Substitutions in a minibinder against Brevundimonas ribonuclease VapC

Target, ribonuclease VapC from Brevundimonas: MKAIIDSSVVIKWFVKEDGADESLDLRFQPLAAPDLLLVECANVFWKKVRRQEYQADDAVLALGAIERANISLSPAYGLASRAFDIGRALDHAVYDCFYLALAERLSLPLITADAKLMSKATLERTSVRVLNLSNWKTVLDAD

Starting binder: SELEEEVKALLERLGSFDSDDDWYKKRAQKMARKLLKAIKAAGDSDSEEYSQQYRNVLAFAEFLLERAERRSQ

Here is the predicted structure of the unmutated complex.
Amino acid sequence: MKAIIDSSVVIKWFVKEDGADESLDLRFQPLAAPDLLLVECANVFWKKVRRQEYQADDAVLALGAIERANISLSPAYGLASRAFDIGRALDHAVYDCFYLALAERLSLPLITADAKLMSKATLERTSVRVLNLSNWKTVLDAD
Amino acid sequence: SELEEEVKALLERLGSFDSDDDWYKKRAQKMARKLLKAIKAAGDSDSEEYSQQYRNVLAFAEFLLERAERRSQ
Repeated sequence: MKAIIDSSVVIKWFVKEDGADESLDLRFQPLAAPDLLLVECANVFWKKVRRQEYQADDAVLALGAIERANISLSPAYGLASRAFDIGRALDHAVYDCFYLALAERLSLPLITADAKLMSKATLERTSVRVLNLSNWKTVLDAD
Repeated sequence: SELEEEVKALLERLGSFDSDDDWYKKRAQKMARKLLKAIKAAGDSDSEEYSQQYRNVLAFAEFLLERAERRSQ
């Protein structure tokens, strides 16, 4: 297993926005996430459709494709206490901290495109390496 | 190999749908070609790693194929 990914990374597989090209090689890697990933992706697409940035029919198709993608989903069960503690320590939304809690448990880096999460994780020096999507390959020497 | 032939068939499917501006089609083709190259270089095409990579490519390609069909109708 190479890394944990969050919705900010997965969305770029289906939405043409900054960082979409950088995500190409990452799809070949063995990836994991909490099972909350699908919930977060649905919310992201819902927002984009409301903002008229994405077609509703395309969002439904993309969510189906994420569900069929070979991402190793771990139950969020058993992560809540640790995610809460991390969220307090970082002063950051607990939803994102489930990804950090899983990364800690599995001893894997987290790859994200969320600049706020990355900034807070760097400043607080968590036990988890948090990598920017823009340079994950260089940092991990994946090839 | 069986996986190699499946990836080749996927590339043919991606090439068969009509889309003038499909940046995503080009990305799916690029992914499939990179996977095919890796399988050929490995010499052992039936590894679980490459089967998992194929499922990811297939899921993305199916999204593109279905989206293209809806937009053309």

All structures and binding changes here are computed predictions, and none is measured.

1. Variant R27L+N56D on the binder; predicted affinity decreases relative to the running best, here the starting binder. Binder R27, in helix 2, only grazes target D21 and L24, and leucine finds no stable partner. Binder N56, in helix 3, hydrogen-bonds to the backbone of target R27 and N70, whereas aspartate rests against target R68 in a shifted pose. Aspartate lacks the amide's donor group, which may matter, though the substitutions are not separated.

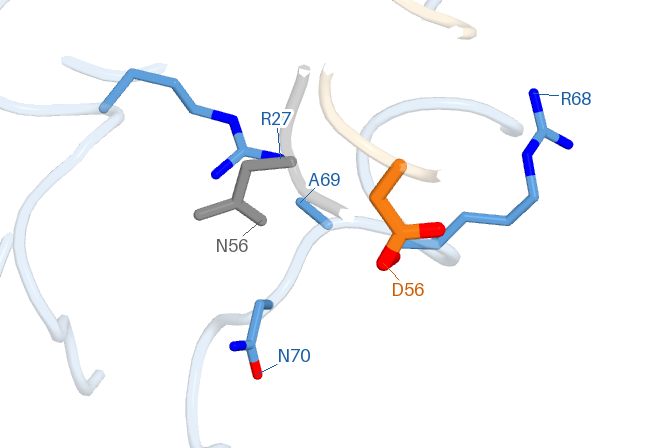
N56D near target R27, R68, A69 and N70, with the old side chain gray, the new one orange and target residues blue. Only one of the repeated predictions is pictured each time, with dashes for its possible hydrogen bonds; the discussion ignores those that don't recur across predictions.

2. Basically, R27I pushes predicted binding nowhere, and the running best stays. Isoleucine settles against target L24, but the arginine it replaces is hardly engaged, so little seems to be traded.

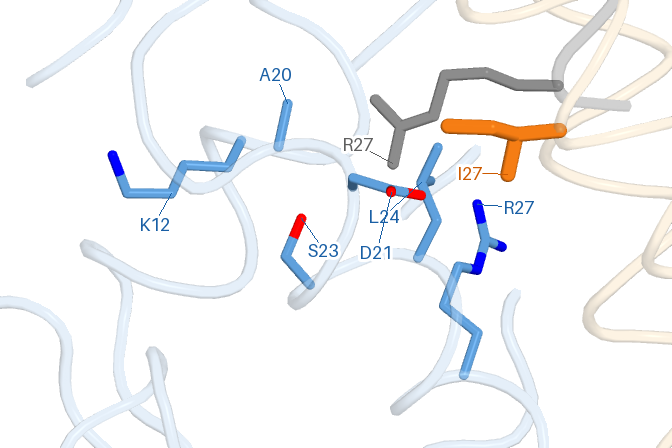
R27I near target A20, D21 and L24.

3. Under the Q52L+A59Q+E66M variant, interaction with the target is predicted to be about the same, so none is kept. In binder helix 3, L52 gives up target N70, Q59 only brushes target R68, and M66 meets target L61 as the glutamate does. Salt bridges to target R68 and D58 disappear, perhaps offset by new contacts with target K12, W13 and V15.

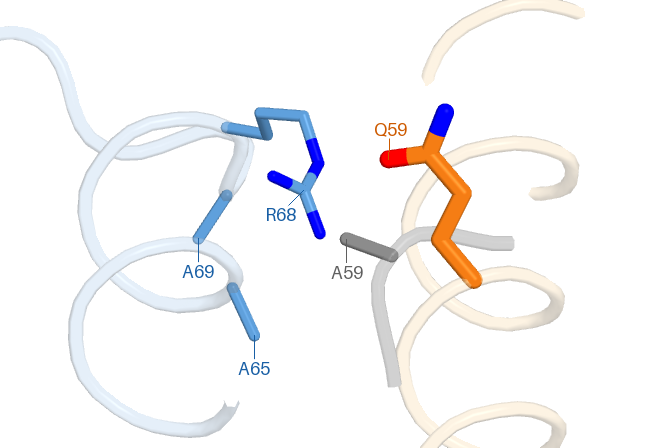
A59Q near target A65, R68 and A69.

4. Variant R27E+F60K+R71A on the binder; predicted affinity falls far below the running best. The complex cannot be placed reliably, so only the old contacts offer clues. Binder F60 lies against target F14, a poor setting for a charged lysine. Alanine cannot make binder R71's salt bridge to target D58, and binder E27 would bring an acid near target D21. Any of these could contribute.

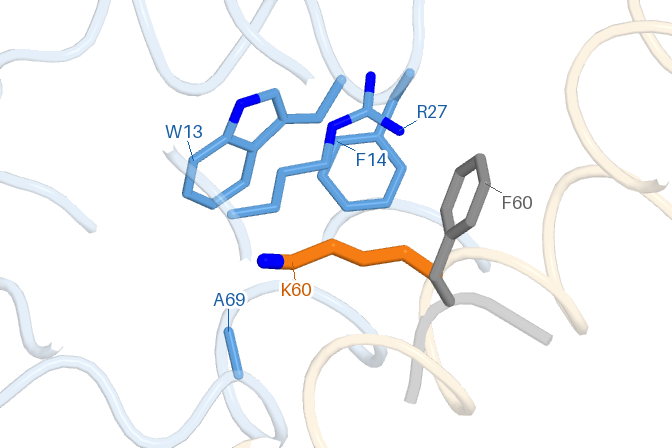
F60K near target W13, F14 and R27.

5. Basically, W23Y pushes predicted binding upward, and it becomes the running best. The helix 2 tryptophan touches target K16 and A20. Tyrosine keeps both, reaches target L24, and hydrogen-bonds to the side chain and backbone of target D21. A smaller ring with a hydroxyl appears to suit this partly polar patch. Binder Y24 also gains target K12 and W13.

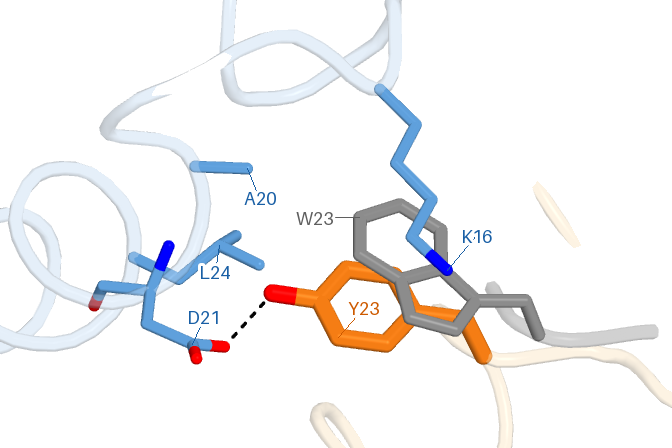
W23Y near target K16, A20, D21 and L24.

6. Under the Q53T variant, interaction with the target is predicted to be disfavoured, and it is dropped. Binder Q53 lies against target F28, which the shorter threonine seems unable to reach. Binder Y23 also loses its hydrogen bonds to target D21.

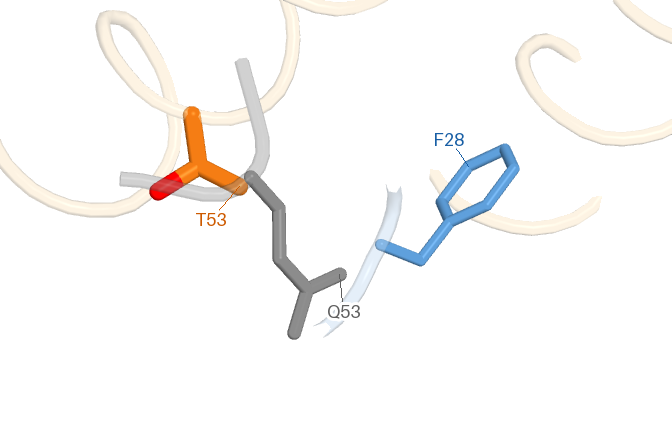
Q53T near target F28.

7. Variant Y24E+K34Y+L35F on the binder; predicted affinity drops sharply relative to the running best. No dependable pose emerges. Binder Y24 nestles among target W13, F14, V15, K16 and L24 and hydrogen-bonds to the backbone there. Putting a charge in place of that ring is a plausible cause, but binder positions 34 and 35, beside target F28, gain aromatic bulk at the same time.

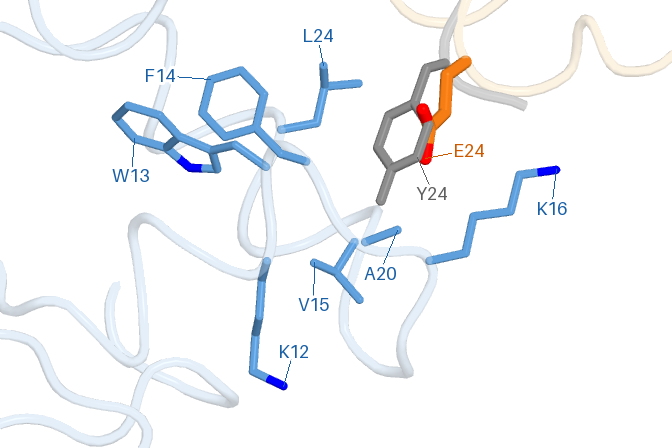
Y24E near target W13, F14, V15, K16 and L24.

8. Basically, E4I pushes predicted binding downward, and it is not kept. Neither side chain at this helix 1 position holds a contact with the target. Binder Y23 and Y24 lose some backbone hydrogen bonds to the target, but the contacts do not explain why.

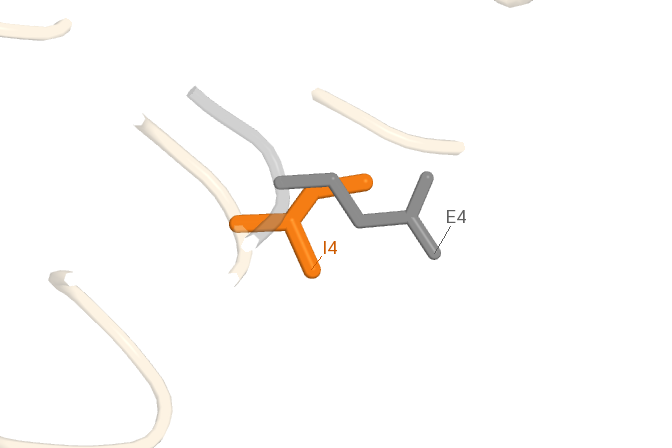
E4I, with the old binder overlaid on the new pose and no target residue near enough to draw.

9. Under the R27M+R71N variant, interaction with the target is expected to be disfavoured, leaving the running best unchanged. Binder R27 now forms salt bridges with target D21 and D25, so there is more to lose than in design 2. Methionine offers only nonpolar contact with target A20 and L24, while binder N71 gives up the salt bridge to target D58. Removing positive charge beside these acids probably hurts, though each substitution's share is unknown.

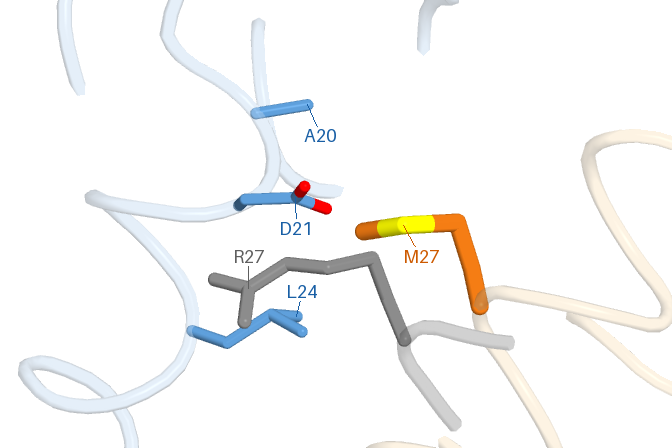
R27M near target A20, D21 and L24, with the old binder overlaid on the new pose.

10. Variant K34F+F63M on the binder; predicted affinity decreases greatly relative to the running best. The pose is too uncertain to read. Binder F63 normally sits against target F14, L61 and A62, and a flexible methionine may fill that hydrophobic patch less well. As in design 7, however, an aromatic also replaces binder K34 beside target F28.

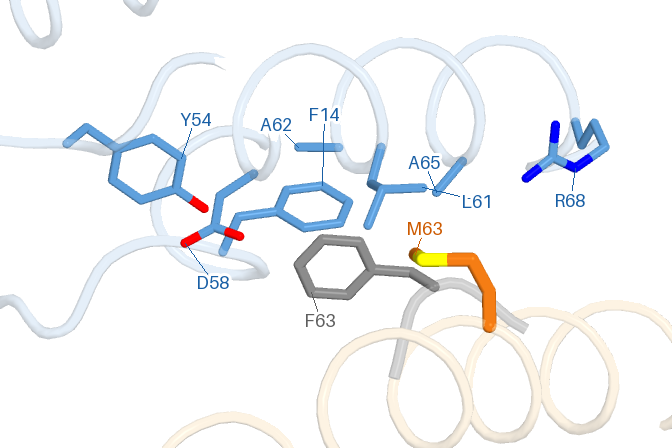
F63M near target F14, L61, A62 and A65.

11. Basically, Y24F+Q52G pushes predicted binding upward, and both substitutions join the running best. Binder F24 sheds the tyrosine's hydrogen bonds but stays against target F14, V15, K16 and L24, suggesting that the ring matters more than the hydroxyl. Binder G52 largely releases target N70, while binder R55 gains hydrogen bonds to the backbone of target R68 and A69. Either substitution could drive the gain.

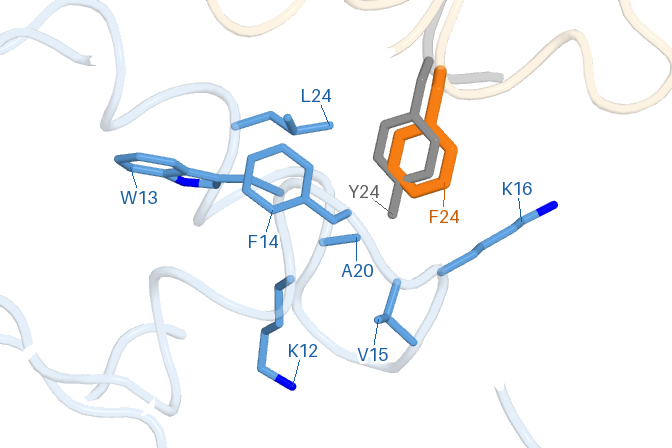
Y24F near target F14, V15, K16 and L24.

12. Under the N56S+V57I variant, interaction with the target is predicted to be strongly disfavoured, and the pair is dropped. Binder N56 hydrogen-bonds to target R27 and N70, which serine scarcely reaches here. Binder I57 meets target F28 more fully than valine, but binder R55 loses its hydrogen bonds to target R68, A69 and N70. The loss of this polar network may outweigh the added packing.

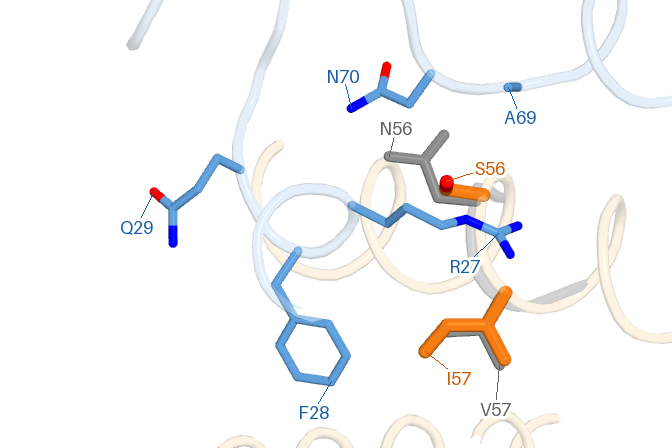
N56S+V57I near target R27, F28, A69 and N70.

13. Variant R27K+N56S+A59S on the binder; predicted affinity roughly matches the running best, which stays. Binder K27 retains the salt bridge to target D21 but not D25. This time binder S56 keeps hydrogen bonds to target R27, and binder S59 adds another, while binder G52 bonds to target N70 through its backbone. Serine at 56 thus seems tolerable when its neighbours supply polar contacts.

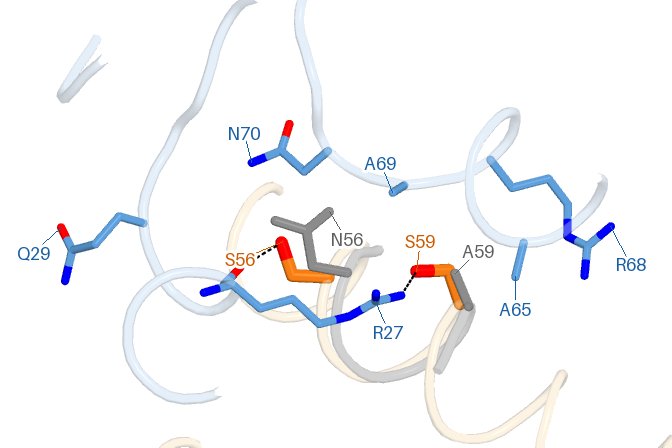
N56S+A59S near target R27, R68 and N70.

14. Basically, M31L+K34E+A59S pushes predicted binding upward, and all three are carried into the running best. The pose shifts. Binder M31 touches target R27 and F28, whereas leucine lies between target L24 and F28, a good match for a hydrophobic side chain. Binder E34 stays on target F28 despite the like charge of target D25 nearby, and binder S59 gives up alanine's contacts with target A65 and R68. Binder K30 now forms a salt bridge with target D25, and binder N56 gains a hydrogen bond to target R27, while binder Y23 loses its bonds to target D21. The gain may come from the new seating as a whole.

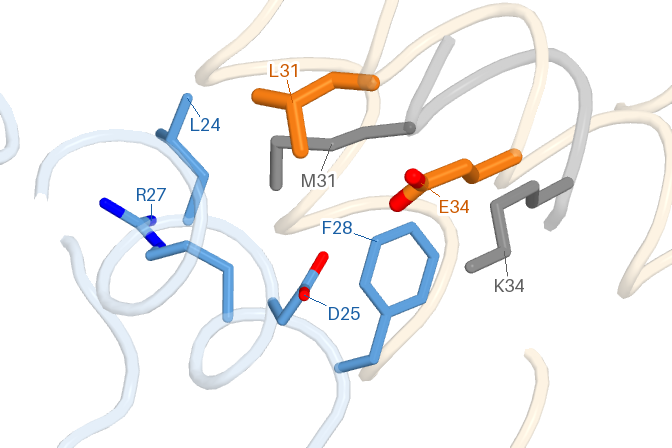
M31L+K34E near target L24, D25, R27 and F28.

15. Under the K8E+D21E+K25L variant, interaction with the target is predicted to be heavily disfavoured, and none is kept. These binder positions, in helix 1, a loop and helix 2, have no lasting target contact before or after. Binder N56 and R67 lose hydrogen bonds to the backbone of target R68 and F14, respectively. The effect looks indirect, and the contacts leave its cause open.

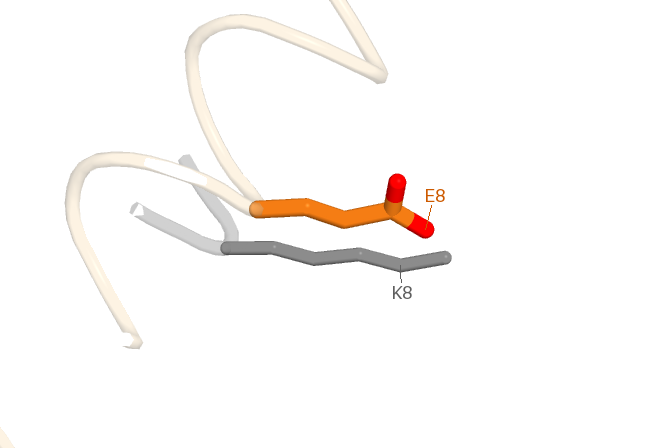
K8E, with no target residue near enough to draw.

16. Variant A42S+N56S on the binder; predicted affinity falls well below the running best. Binder position 42 stays off the target. Serine at binder position 56 still hydrogen-bonds to target R27 but loses asparagine's hold on target R68 and A69. The pose shifts, and binder L31 and E34 leave target L24 and F28, respectively. Binder S59 is present, so it does not by itself ensure the tolerance seen in design 13.

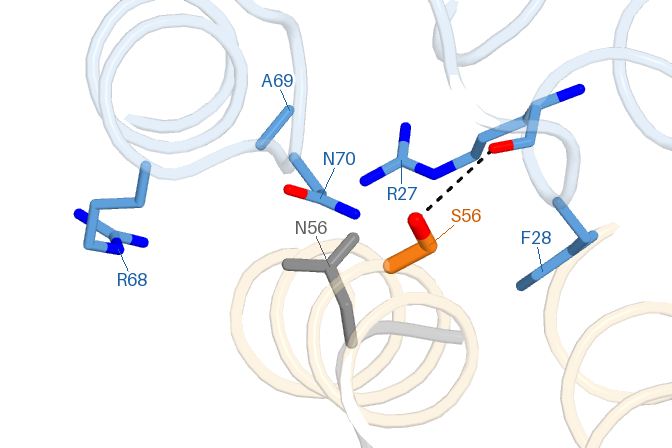
N56S near target R27, R68 and A69.

17. Basically, A38Q pushes predicted binding steeply downward, and it is dropped. The helix 2 alanine has no stable target contact, while glutamine reaches target F28. The pose shifts, breaking binder K30's salt bridge to target D25 and binder N56's hydrogen bond to target R27, so the longer side chain may be prying the binder out of place. As in design 16, binder Y23 regains its bonds to target D21 without rescuing the result.

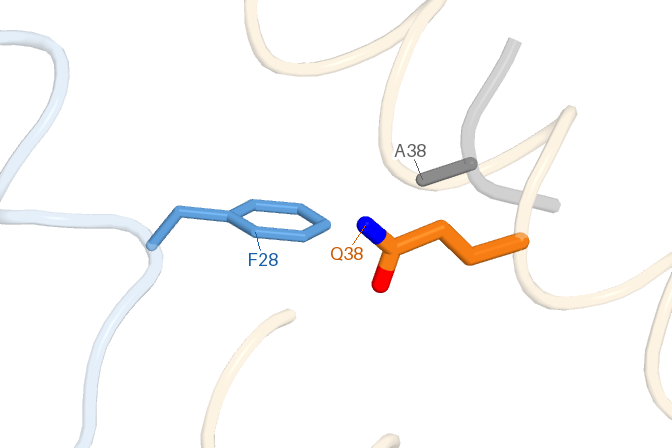
A38Q near target F28.

The best overall is design 14, carrying W23Y+Y24F+M31L+K34E+Q52G+A59S. It has a confidently modelled interface and is predicted to bind far better than the starting binder.

Final binder: SELEEEVKALLERLGSFDSDDDYFKKRAQKLARELLKAIKAAGDSDSEEYSGQYRNVLSFAEFLLERAERRSQ

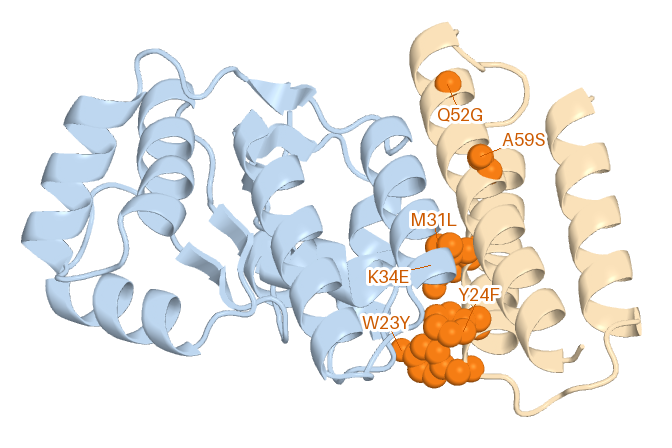
The whole final complex, with the target pale blue, the binder pale orange and side chains that differ from the start as orange spheres.

The predictions favor a binder that covers the target's hydrophobic surface with helices 2 and 3. Aromatic rings at binder positions 24, 60 and 63 gather around target F14, with binder F60 also reaching target W13 and L24, and binder F63 reaching target L61 and A65. Tyrosine is preferred to tryptophan at binder position 23, beside target K16. Aliphatic binder L31, L35 and V57 surround target F28.

Around this core, the predictions favor positive side chains facing the target's acids: binder R27 at target D21, K30 at target D25, and R67 and R70 at target D58. Asparagine is the safest choice at binder position 56, where it bonds to target R27 and the backbone of target R68.

The clearest things to avoid, each seen as a single substitution, are glutamine in place of the small alanine at binder position 38, threonine at 53 and isoleucine at 4. Charges at binder positions 24 or 60, methionine at 63 and aromatics at 34 are also suspect, though they appear only in combinations. Positions away from the target cannot be assumed free to change.